# Side-chain swaps in a minibinder against an Amycolatopsis sigma factor domain protein

The binder covered a largely helical surface of its target, an RNA polymerase sigma factor 70 region 4 type 2 domain-containing protein from Amycolatopsis. Nonpolar side chains filled the middle of this surface, and charged ones lined its edges.

Target sequence: MSLRKRYYVELARFAVKLGASVPDARAFADDAVAELVVRPLKDPGRDPVRNERPWLYRTVRQMVMSARRHRQRFDDRDIGQLGDRLCQTTWGAPDLHLEAVETLRAIGALPEDQAHAVTLSVAGHSMDTIAEILDISVSAAKQRVSRGRRRLLANLEGRDR

Starting binder, 67 residues: MSKKKEERLKKLAEIFEEGLKEIEEELEKEKGNGKFSREERKNLAELLKIAASIVKSQLKKVKKEEK

In silico complex, binder last:
């Protein structure tokens, strides 16, 4: 049985308890398990993880806190003021104003690694180039872009999902 | 109705693209209306680029599903 099958559900539940959305929590749980698996391959001189459960929980907590720090980069007041400015030209469309603000807030809530990958994808870079820029595997770049875009599209389709 | 949704997505994309153009102009000229700092403008421009791209992607998807 893989480490993912042992820990995924409890790690995702823990991230939700810390305040992460369900999609974020699932991504953090996957990323934490993946990091534990590749750690001895990338840095064989580093001390081995003595007890994987506490290490995984600490790692997930750090990911949640990193995402929270990234989100604070976009002050809710600034996003609201931007929304007001954007919708001065849309006059009489309060549903559209709300949708614009919610979309902007969802982007501001992306974890930093997903936000960076999505930004590079939007700029037109290939997955190979994104992987090179971020110093990650092509598979990891695809996952970050896919996860970030999926979270934003789900928000846009469901408004509160 | 997907036609109503398509129309909303088109308008939303226009809103984000217009806003991005305005902020990029402000950054290029290194002046602004005083509401946002230069760093805030950079962050908001990034936000708008992503927003426009995501809405256009959804618009493309909605157009395919209509066929």
């Amino acid at each position: 049985m893989s480490l993912r099958k042992r820990y995924y559900v409890e790690l995702a539940r823990f991230a939700v308890k810390l305040g992460a959305s369900v999609p974020d929590a699932r991504a953090f749980a996957d990323d934490a398990v993946a990091e534990l698996v590749v750690r001895p391959l990338k840095d064989p001189g580093r001390d081995p993880v003595r007890n994987e459960r506490p290490w995984l929980y600490r790692t997930v907590r750090q990911m949640v806190m990193s995402a929270r720090r990234h989100r604070q980069r976009f002050d809710d007041r600034d996003i609201g003021q931007l929304g007001d400015r954007l919708c001065q030209t849309t006059w009489g469309a309060p549903d559209l104003h709300l949708e614009a603000v919610e979309t902007l807030r969802a982007i501001g809530a992306l974890p930093e690694d997903q936000a960076h990958a999505v930004t590079l994808s939007v700029a037109g870079h290939s997955m190979d180039t994104i992987a090179e820029i971020l110093d990650i595997s092509v598979s990891a770049a695809k996952q970050r872009v896919s996860r970030g875009r999926r979270r934003l599209l789900a928000n846009l389709e469901g408004r509160d999902r | 109705m997907s036609k109503k949704k398509e129309e909303r997505l088109k308008k939303l994309a226009e809103i984000f693209e217009e806003g991005l153009k305005e902020i990029e102009e402000e950054l290029e000229k290194e002046k602004g209306n005083g509401k946002f700092s230069r760093e805030e403008r950079k962050n908001l421009a990034e936000l708008l680029k992503i927003a426009a791209s995501i809405v256009k992607s959804q618009l493309k998807k909605v157009k395919k599903e209509e066929k």

The binder's first helix lay along the target's Leu86, Leu96 and Ala100, while its second ran from the target's Phe74 past Ile107 to Leu153. All structures and outcomes here were computed, with nothing measured at the bench. Each trial swapped binder residues in the baseline, the best design up to that point.

## Trial 1: Leu44 to Tyr

Leu44, in the second helix, rested against the target's Leu82. With tyrosine there, the design ranked better and became the baseline. The ring kept that contact. Elsewhere, the binder's Lys5 and Arg8 gained salt bridges to the target's Asp160, while its Phe36 and Leu48 lost packing. The local contacts did not explain the gain.

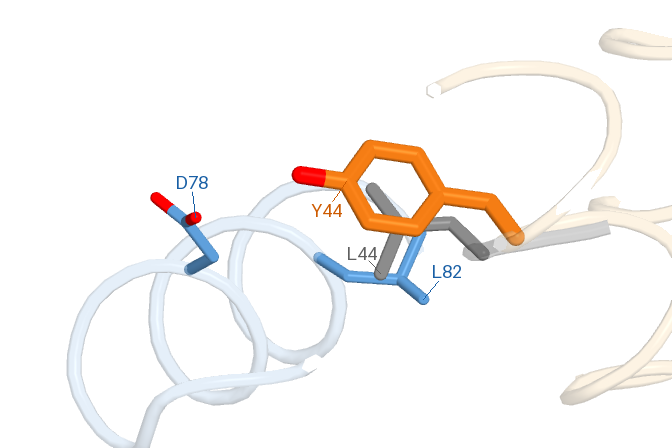
Leu44 to Tyr near the target's Asp78 and Leu82, with the old side chain gray, the new one orange and target residues blue. Here and below, any dashes link polar atoms that lie close in one sampled model; the text follows the consensus of the predictions, so the two can differ.

## Trial 2: Glu26 to Lys, Ile54 to Arg

Glu26, in the first helix, formed a salt bridge with the target's Arg85, and Ile54, in the second, packed against its Arg149, Leu152 and Leu153. The variant ranked far worse, with no reliable placement on the target. Both swaps put positive charge near an arginine, and one removed nonpolar packing, so either could have been responsible.

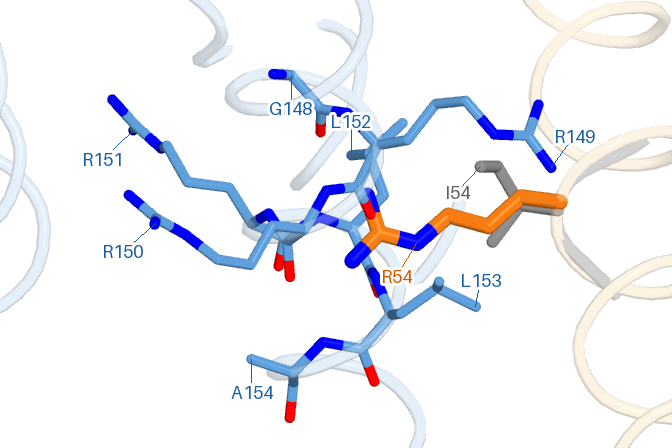
Ile54 to Arg, overlaid on the baseline pose near the target's Arg149, Leu152 and Leu153.

## Trial 3: Arg8 to Gly, Glu26 to Arg, Glu46 to Leu

Arg8 paired with the target's Glu99 and Asp160, Glu26 with its Arg85, and Glu46 with its Arg73 while also touching Thr119. Together the swaps were predicted to impair binding severely, leaving the complex uncertain. Each removed a complementary charge, and glycine may also have loosened the first helix.

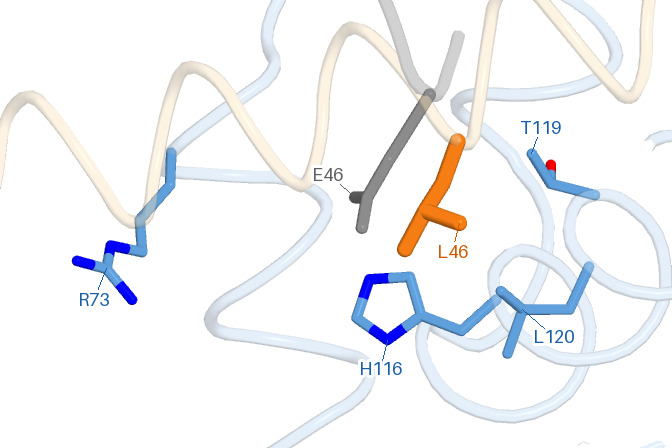
Glu46 to Leu near the target's Arg73, His116 and Thr119.

## Trial 4: Asn43 to Glu

Asn43, early in the second helix, hydrogen-bonded to the target's Arg73 and leaned on its Phe74. The ranking stayed about level, and the baseline was kept. Glutamate retained the ring contact and formed a salt bridge with Arg73, but the binder's Glu46 lost its own bridge to that arginine. One pairing may simply have replaced the other.

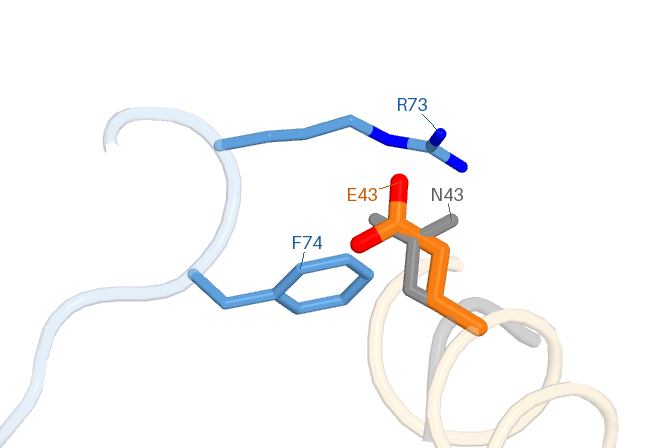
Asn43 to Glu beside the target's Arg73 and Phe74.

## Trial 5: Ile15 to Val, Phe16 to Ile, Lys61 to Glu

Ile15 touched the target's Leu86, Thr90 and Leu96, and Phe16 sat among its Leu86, Ala100, Thr103 and Leu104. Lys61 paired with the target's Glu157. This combination ranked far worse and gave no trustworthy pose. Smaller side chains probably underfilled the nonpolar patch, while the charge reversal could have added repulsion.

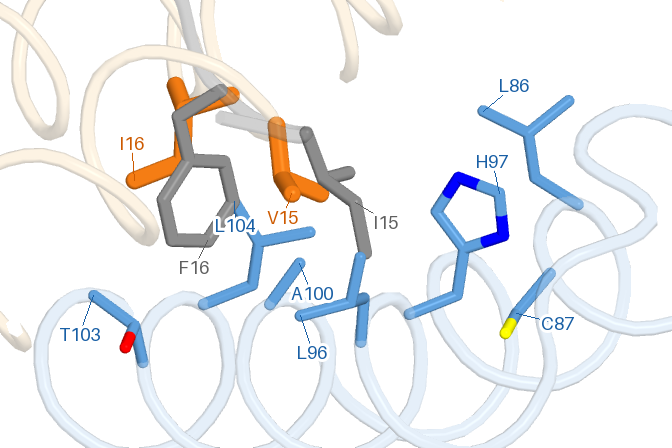
Ile15 to Val and Phe16 to Ile among the target's Leu86, Leu96, Ala100 and Leu104.

## Trial 6: Ser53 to Tyr, Ile54 to Trp

Ser53 touched the target's Val122 and hydrogen-bonded to its Arg149, while Ile54 lay against its Arg149, Leu152 and Leu153. The modelled interaction got weaker. Tyr53 additionally reached the target's Ala123, and Trp54 its Leu156, but the binder shifted, losing the Ser53 hydrogen bond and its polar links to the target's Arg73. The two rings together may have been too bulky for the original seating.

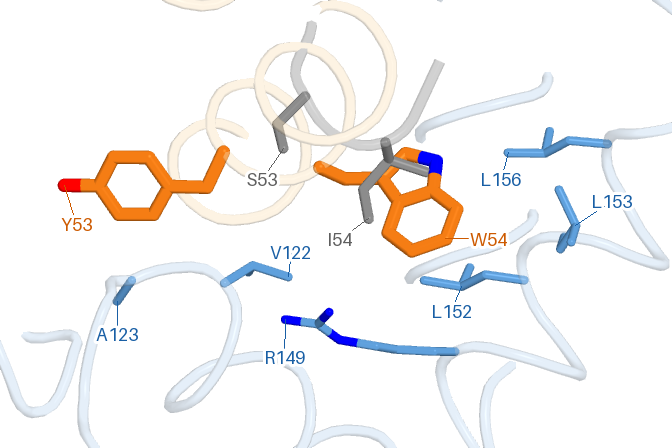
Ser53 to Tyr and Ile54 to Trp near the target's Val122, Arg149 and Leu153.

## Trial 7: Leu9 to Asp, Leu12 to Phe, Asn43 to Gly

Leu9 packed against the target's Leu156, Leu12 against its Leu96, Glu99 and Ala100, and Asn43 met its Arg73 and Phe74. The design ranked far worse, and its position could not be predicted with confidence. Charge against a leucine, crowding at position 12 and a helix-weakening glycine were all plausible causes.

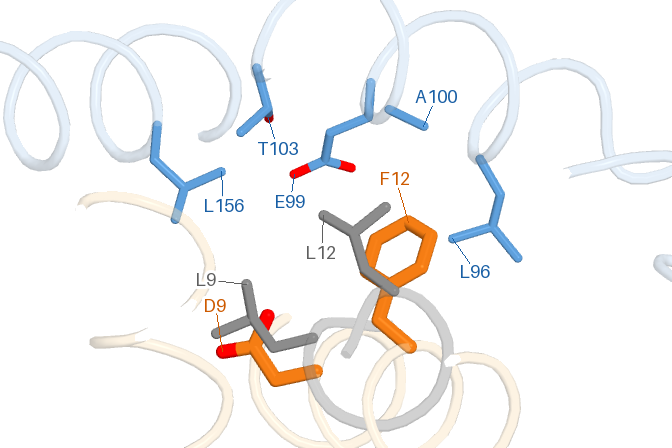
Leu9 to Asp and Leu12 to Phe, overlaid on the baseline pose near the target's Leu96, Ala100 and Leu156.

## Trial 8: Ile50 to Tyr

Midway along the second helix, Ile50 nestled among the target's Ile107, Val118 and Thr119. This swap alone made the modelled interaction much weaker. Tyrosine kept Ile107 but traded the other partners for the target's Ala115 and His116, hydrogen-bonding to the histidine. The ring was probably too long for the space isoleucine had filled, and the new bond did not compensate.

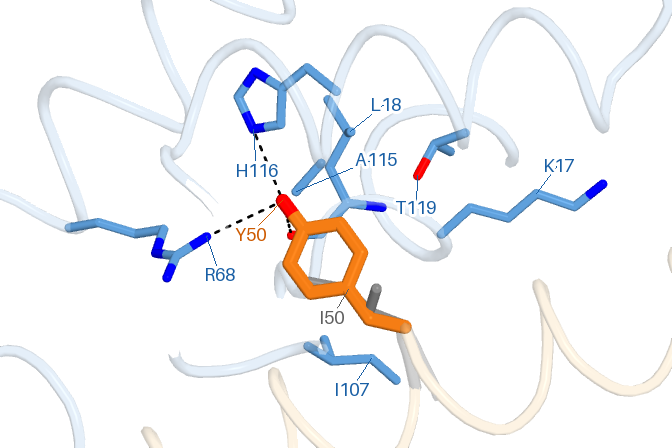
Ile50 to Tyr near the target's Ile107, Ala115, His116 and Thr119, with the old binder overlaid on the new pose.

## Trial 9: Leu9 to Arg, Leu47 to Gly, Val55 to Gln

Leu9 lay against the target's Leu156, which Val55 only grazed, and Leu47 packed against its Phe74, Leu104 and Ile107. The predicted cost to binding was large, and no dependable pose emerged. All three swaps removed nonpolar side chains, with glycine probably leaving a cavity, but their effects could not be separated.

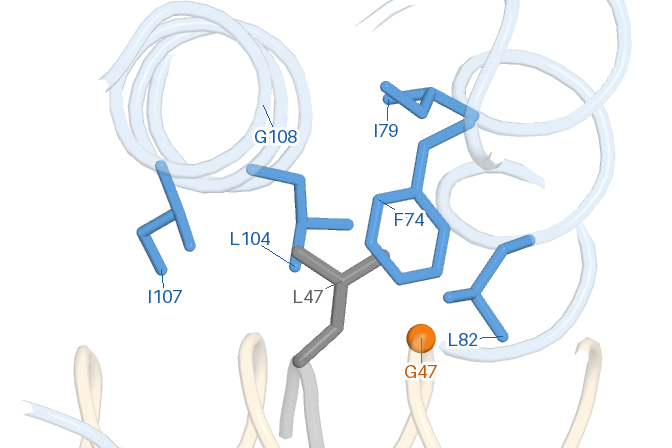
Leu47 to Gly, overlaid on the baseline pose near the target's Phe74, Leu104 and Ile107.

## Trial 10: Glu40 to Gln, Asn43 to Glu, Gln58 to Arg

In the second helix, Glu40 had no consistent partner, Asn43 contacted the target's Arg73 and Phe74, and Gln58 touched its Leu156 and Glu157. The trio was predicted to improve binding and joined Tyr44 in the baseline.

Arg58 kept the packing and added salt bridges to the target's Glu157 and Asp160. Gln40 brushed the target's Asp78 without bringing a like charge, and Glu43 paired with its Arg73. Since Glu43 alone had changed little, the gain probably involved one or both of the other swaps.

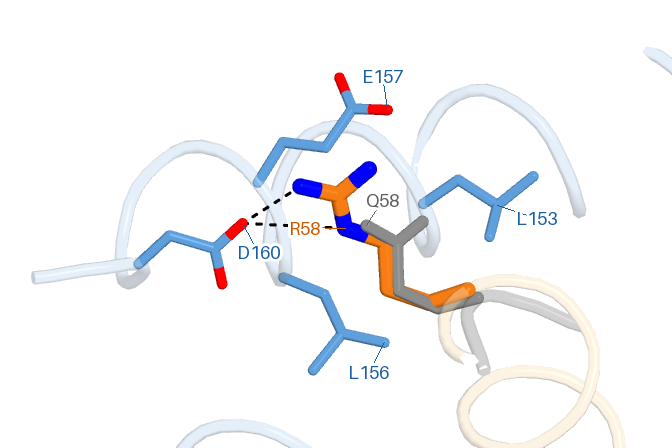
Gln58 to Arg near the target's Leu156, Glu157 and Asp160.

## Trial 11: Ile15 to Gln

Ile15 now packed against the target's Leu86, Cys87 and Thr90. With glutamine in its place, the design ranked far worse and lacked a credible pose. A polar amide was probably a poor substitute in this largely nonpolar setting, suggesting that isoleucine helped anchor the first helix.

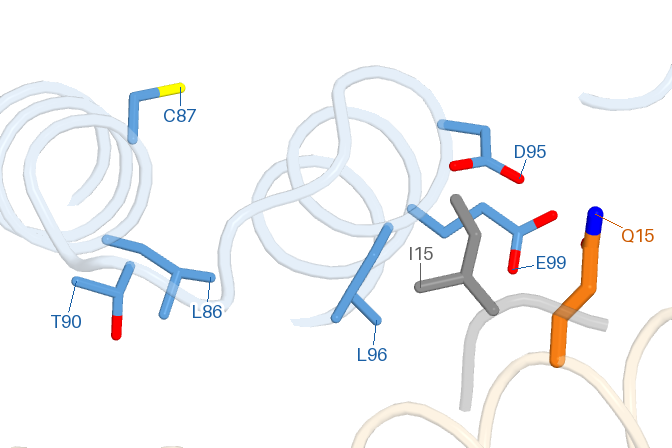
Ile15 to Gln near the target's Leu86, Cys87 and Thr90.

## Trial 12: Gln40 to Asn

Gln40 made only a glancing contact with the target's Asp78. Shortening it to asparagine was predicted to impair binding. Asn40 had no lasting partner, and the binder's loop residue Phe36 moved from the target's Gln81 to its Arg85. Lost reach or asparagine's poorer fit in helices may have mattered, though the contacts gave little to go on.

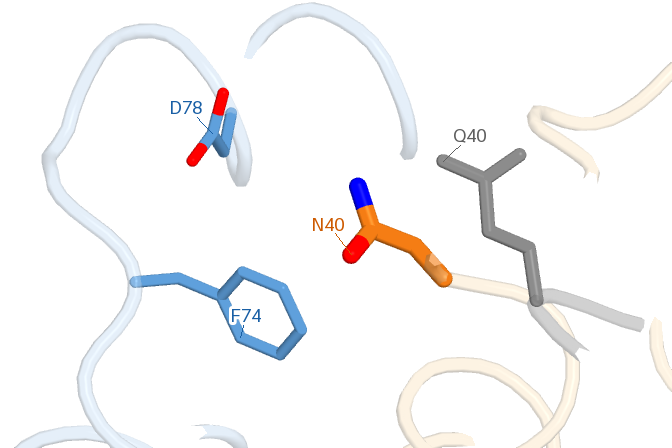
Gln40 to Asn near the target's Phe74 and Asp78.

## Trial 13: Glu43 to Tyr, Ser57 to Phe

Glu43 paired with the target's Arg73 and touched its Phe74, while Ser57 hydrogen-bonded to its Arg149. The modelled interaction got stronger, and both swaps entered the baseline. Tyr43 packed against the target's Arg71 and Phe74, and Phe57 against its Leu153. Broad ring contacts may have outweighed the lost polar bonds, although neither swap was tested alone.

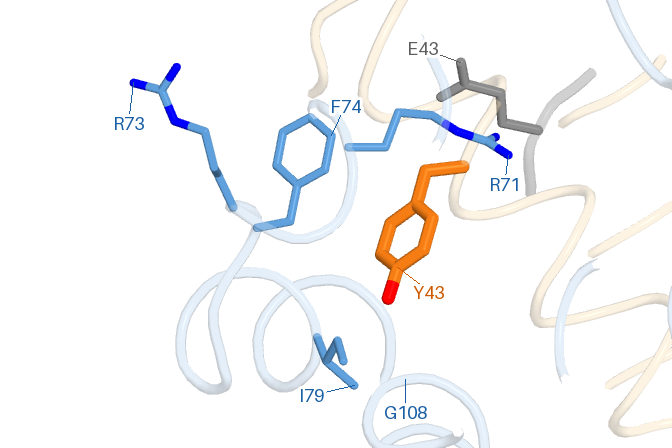
Glu43 to Tyr near the target's Arg71, Arg73 and Phe74.

## Trial 14: Arg8 to Trp, Leu12 to Phe, Leu48 to Val

Arg8 formed a salt bridge with the target's Glu99, Leu12 touched its Glu99 and Ala100, and Leu48 covered its Leu82 and Leu86. The result ranked far worse, with the binder's placement unresolved. Losing the charge pair, crowding the first helix with rings or shortening the side chain at 48 could each have contributed.

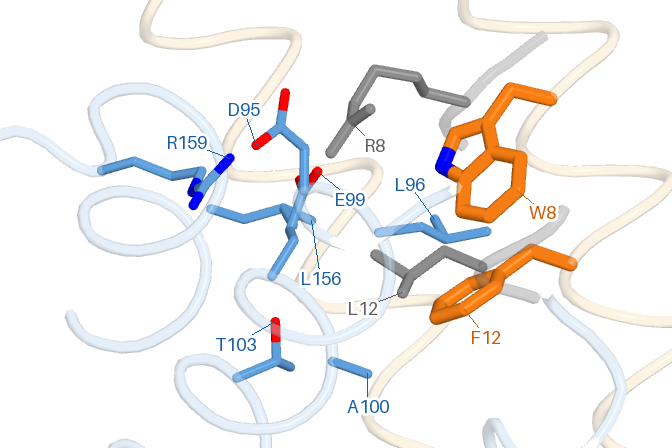
Arg8 to Trp and Leu12 to Phe, overlaid on the baseline pose near the target's Leu96, Glu99 and Ala100.

## Trial 15: Phe16 to Trp, Gly19 to Ser, Glu46 to Leu

Phe16 sat among the target's Leu86, Ala100, Thr103 and Leu104, with Gly19 just skimming Leu86. Glu46 now bridged to the target's Arg68 and Arg71 and hydrogen-bonded to its Thr119. Predicted binding fell sharply, and no convincing pose remained. Tryptophan may have overfilled its site, and leucine could not supply glutamate's polar bonds, but no single cause was isolated.

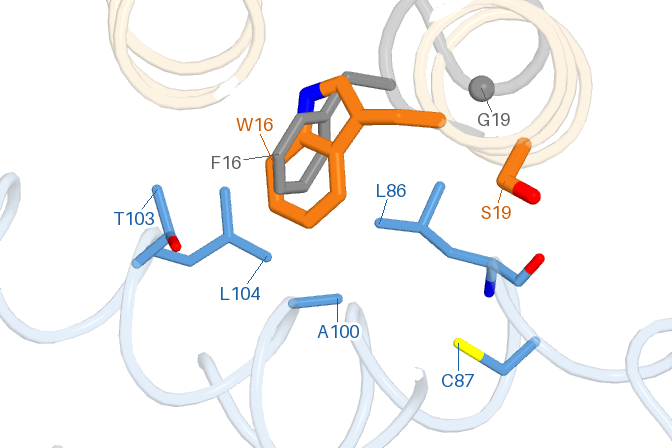
Phe16 to Trp and Gly19 to Ser, overlaid on the baseline pose near the target's Leu86, Ala100 and Leu104.

## Trial 16: Arg8 to Val

Arg8, near the start of the first helix, reached the target's Glu99 through a salt bridge. The valine variant ranked far worse. It touched the target's Leu96 but could not pair with the glutamate. That suggested the long, positive side chain mattered, in keeping with the earlier variants containing glycine or tryptophan here.

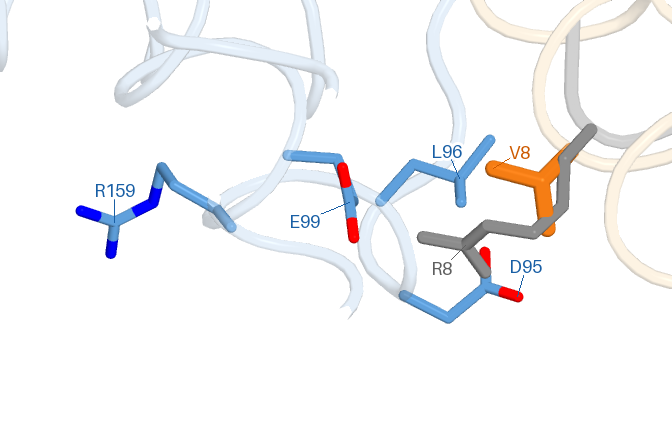
Arg8 to Val near the target's Leu96 and Glu99.

## Trial 17: Gly19 to Asn, Lys61 to Gln

Gly19 lay in faint contact with the target's Leu86, and Lys61 paired with its Glu157. These swaps were predicted to impair binding. Asn19 packed on Leu86 and hydrogen-bonded to the target's Thr89, but the binder's Ile15 lost its hold on Leu86. Gln61 only brushed the target's Leu153 and Glu157. Displaced packing, the missing salt bridge or both may have been responsible.

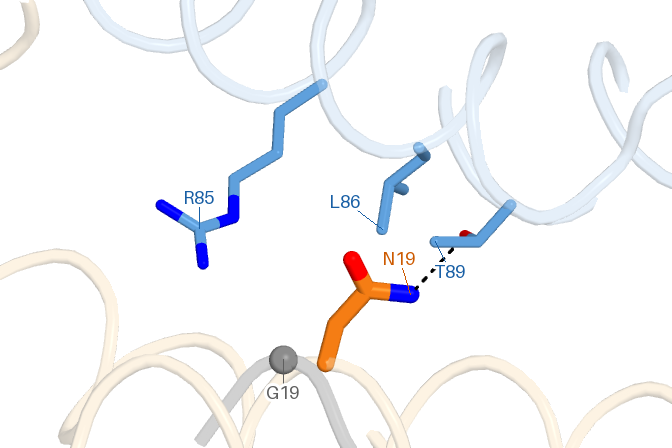
Gly19 to Asn near the target's Arg85, Leu86 and Thr89.

## The resulting design and the target's preferences

The best design came from trial 13 and carried Glu40 to Gln, Asn43 to Tyr, Leu44 to Tyr, Ser57 to Phe and Gln58 to Arg. It ranked far better than the start, with a confidently predicted interface.

Final binder: MSKKKEERLKKLAEIFEEGLKEIEEELEKEKGNGKFSREQRKYYAELLKIAASIVKFRLKKVKKEEK

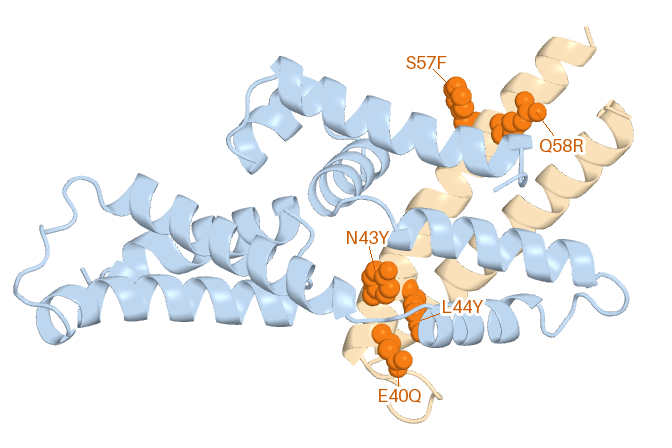
The whole final complex, with the target pale blue, the binder pale orange and side chains that differ from the start as orange spheres.

The predictions favored a closely fitted nonpolar core. Single swaps supported the binder's Ile15 against the target's Leu86, and its Ile50 against the target's Ile107 and Val118. The binder's Leu9, Leu12, Phe16, Leu47, Leu48 and Ile54 also looked worth keeping, though they were changed only in combinations.

Around that core, the predictions favored complementary charges. The clearest case was the binder's Arg8 facing the target's Glu99. With less direct support, binder positions 58 and 61 suited positive side chains near the target's Glu157, and positions 26 and 46 suited glutamates near target arginines.

Aromatic rings found room toward the edges, with the binder's Tyr44 on the target's Leu82 and, as a jointly tested pair, Tyr43 on its Phe74 and Phe57 on its Leu153. At binder position 40, glutamine was preferred to asparagine. The predictions argued against putting polar groups in the core, enlarging or shrinking its side chains, and giving up the salt bridge at position 8.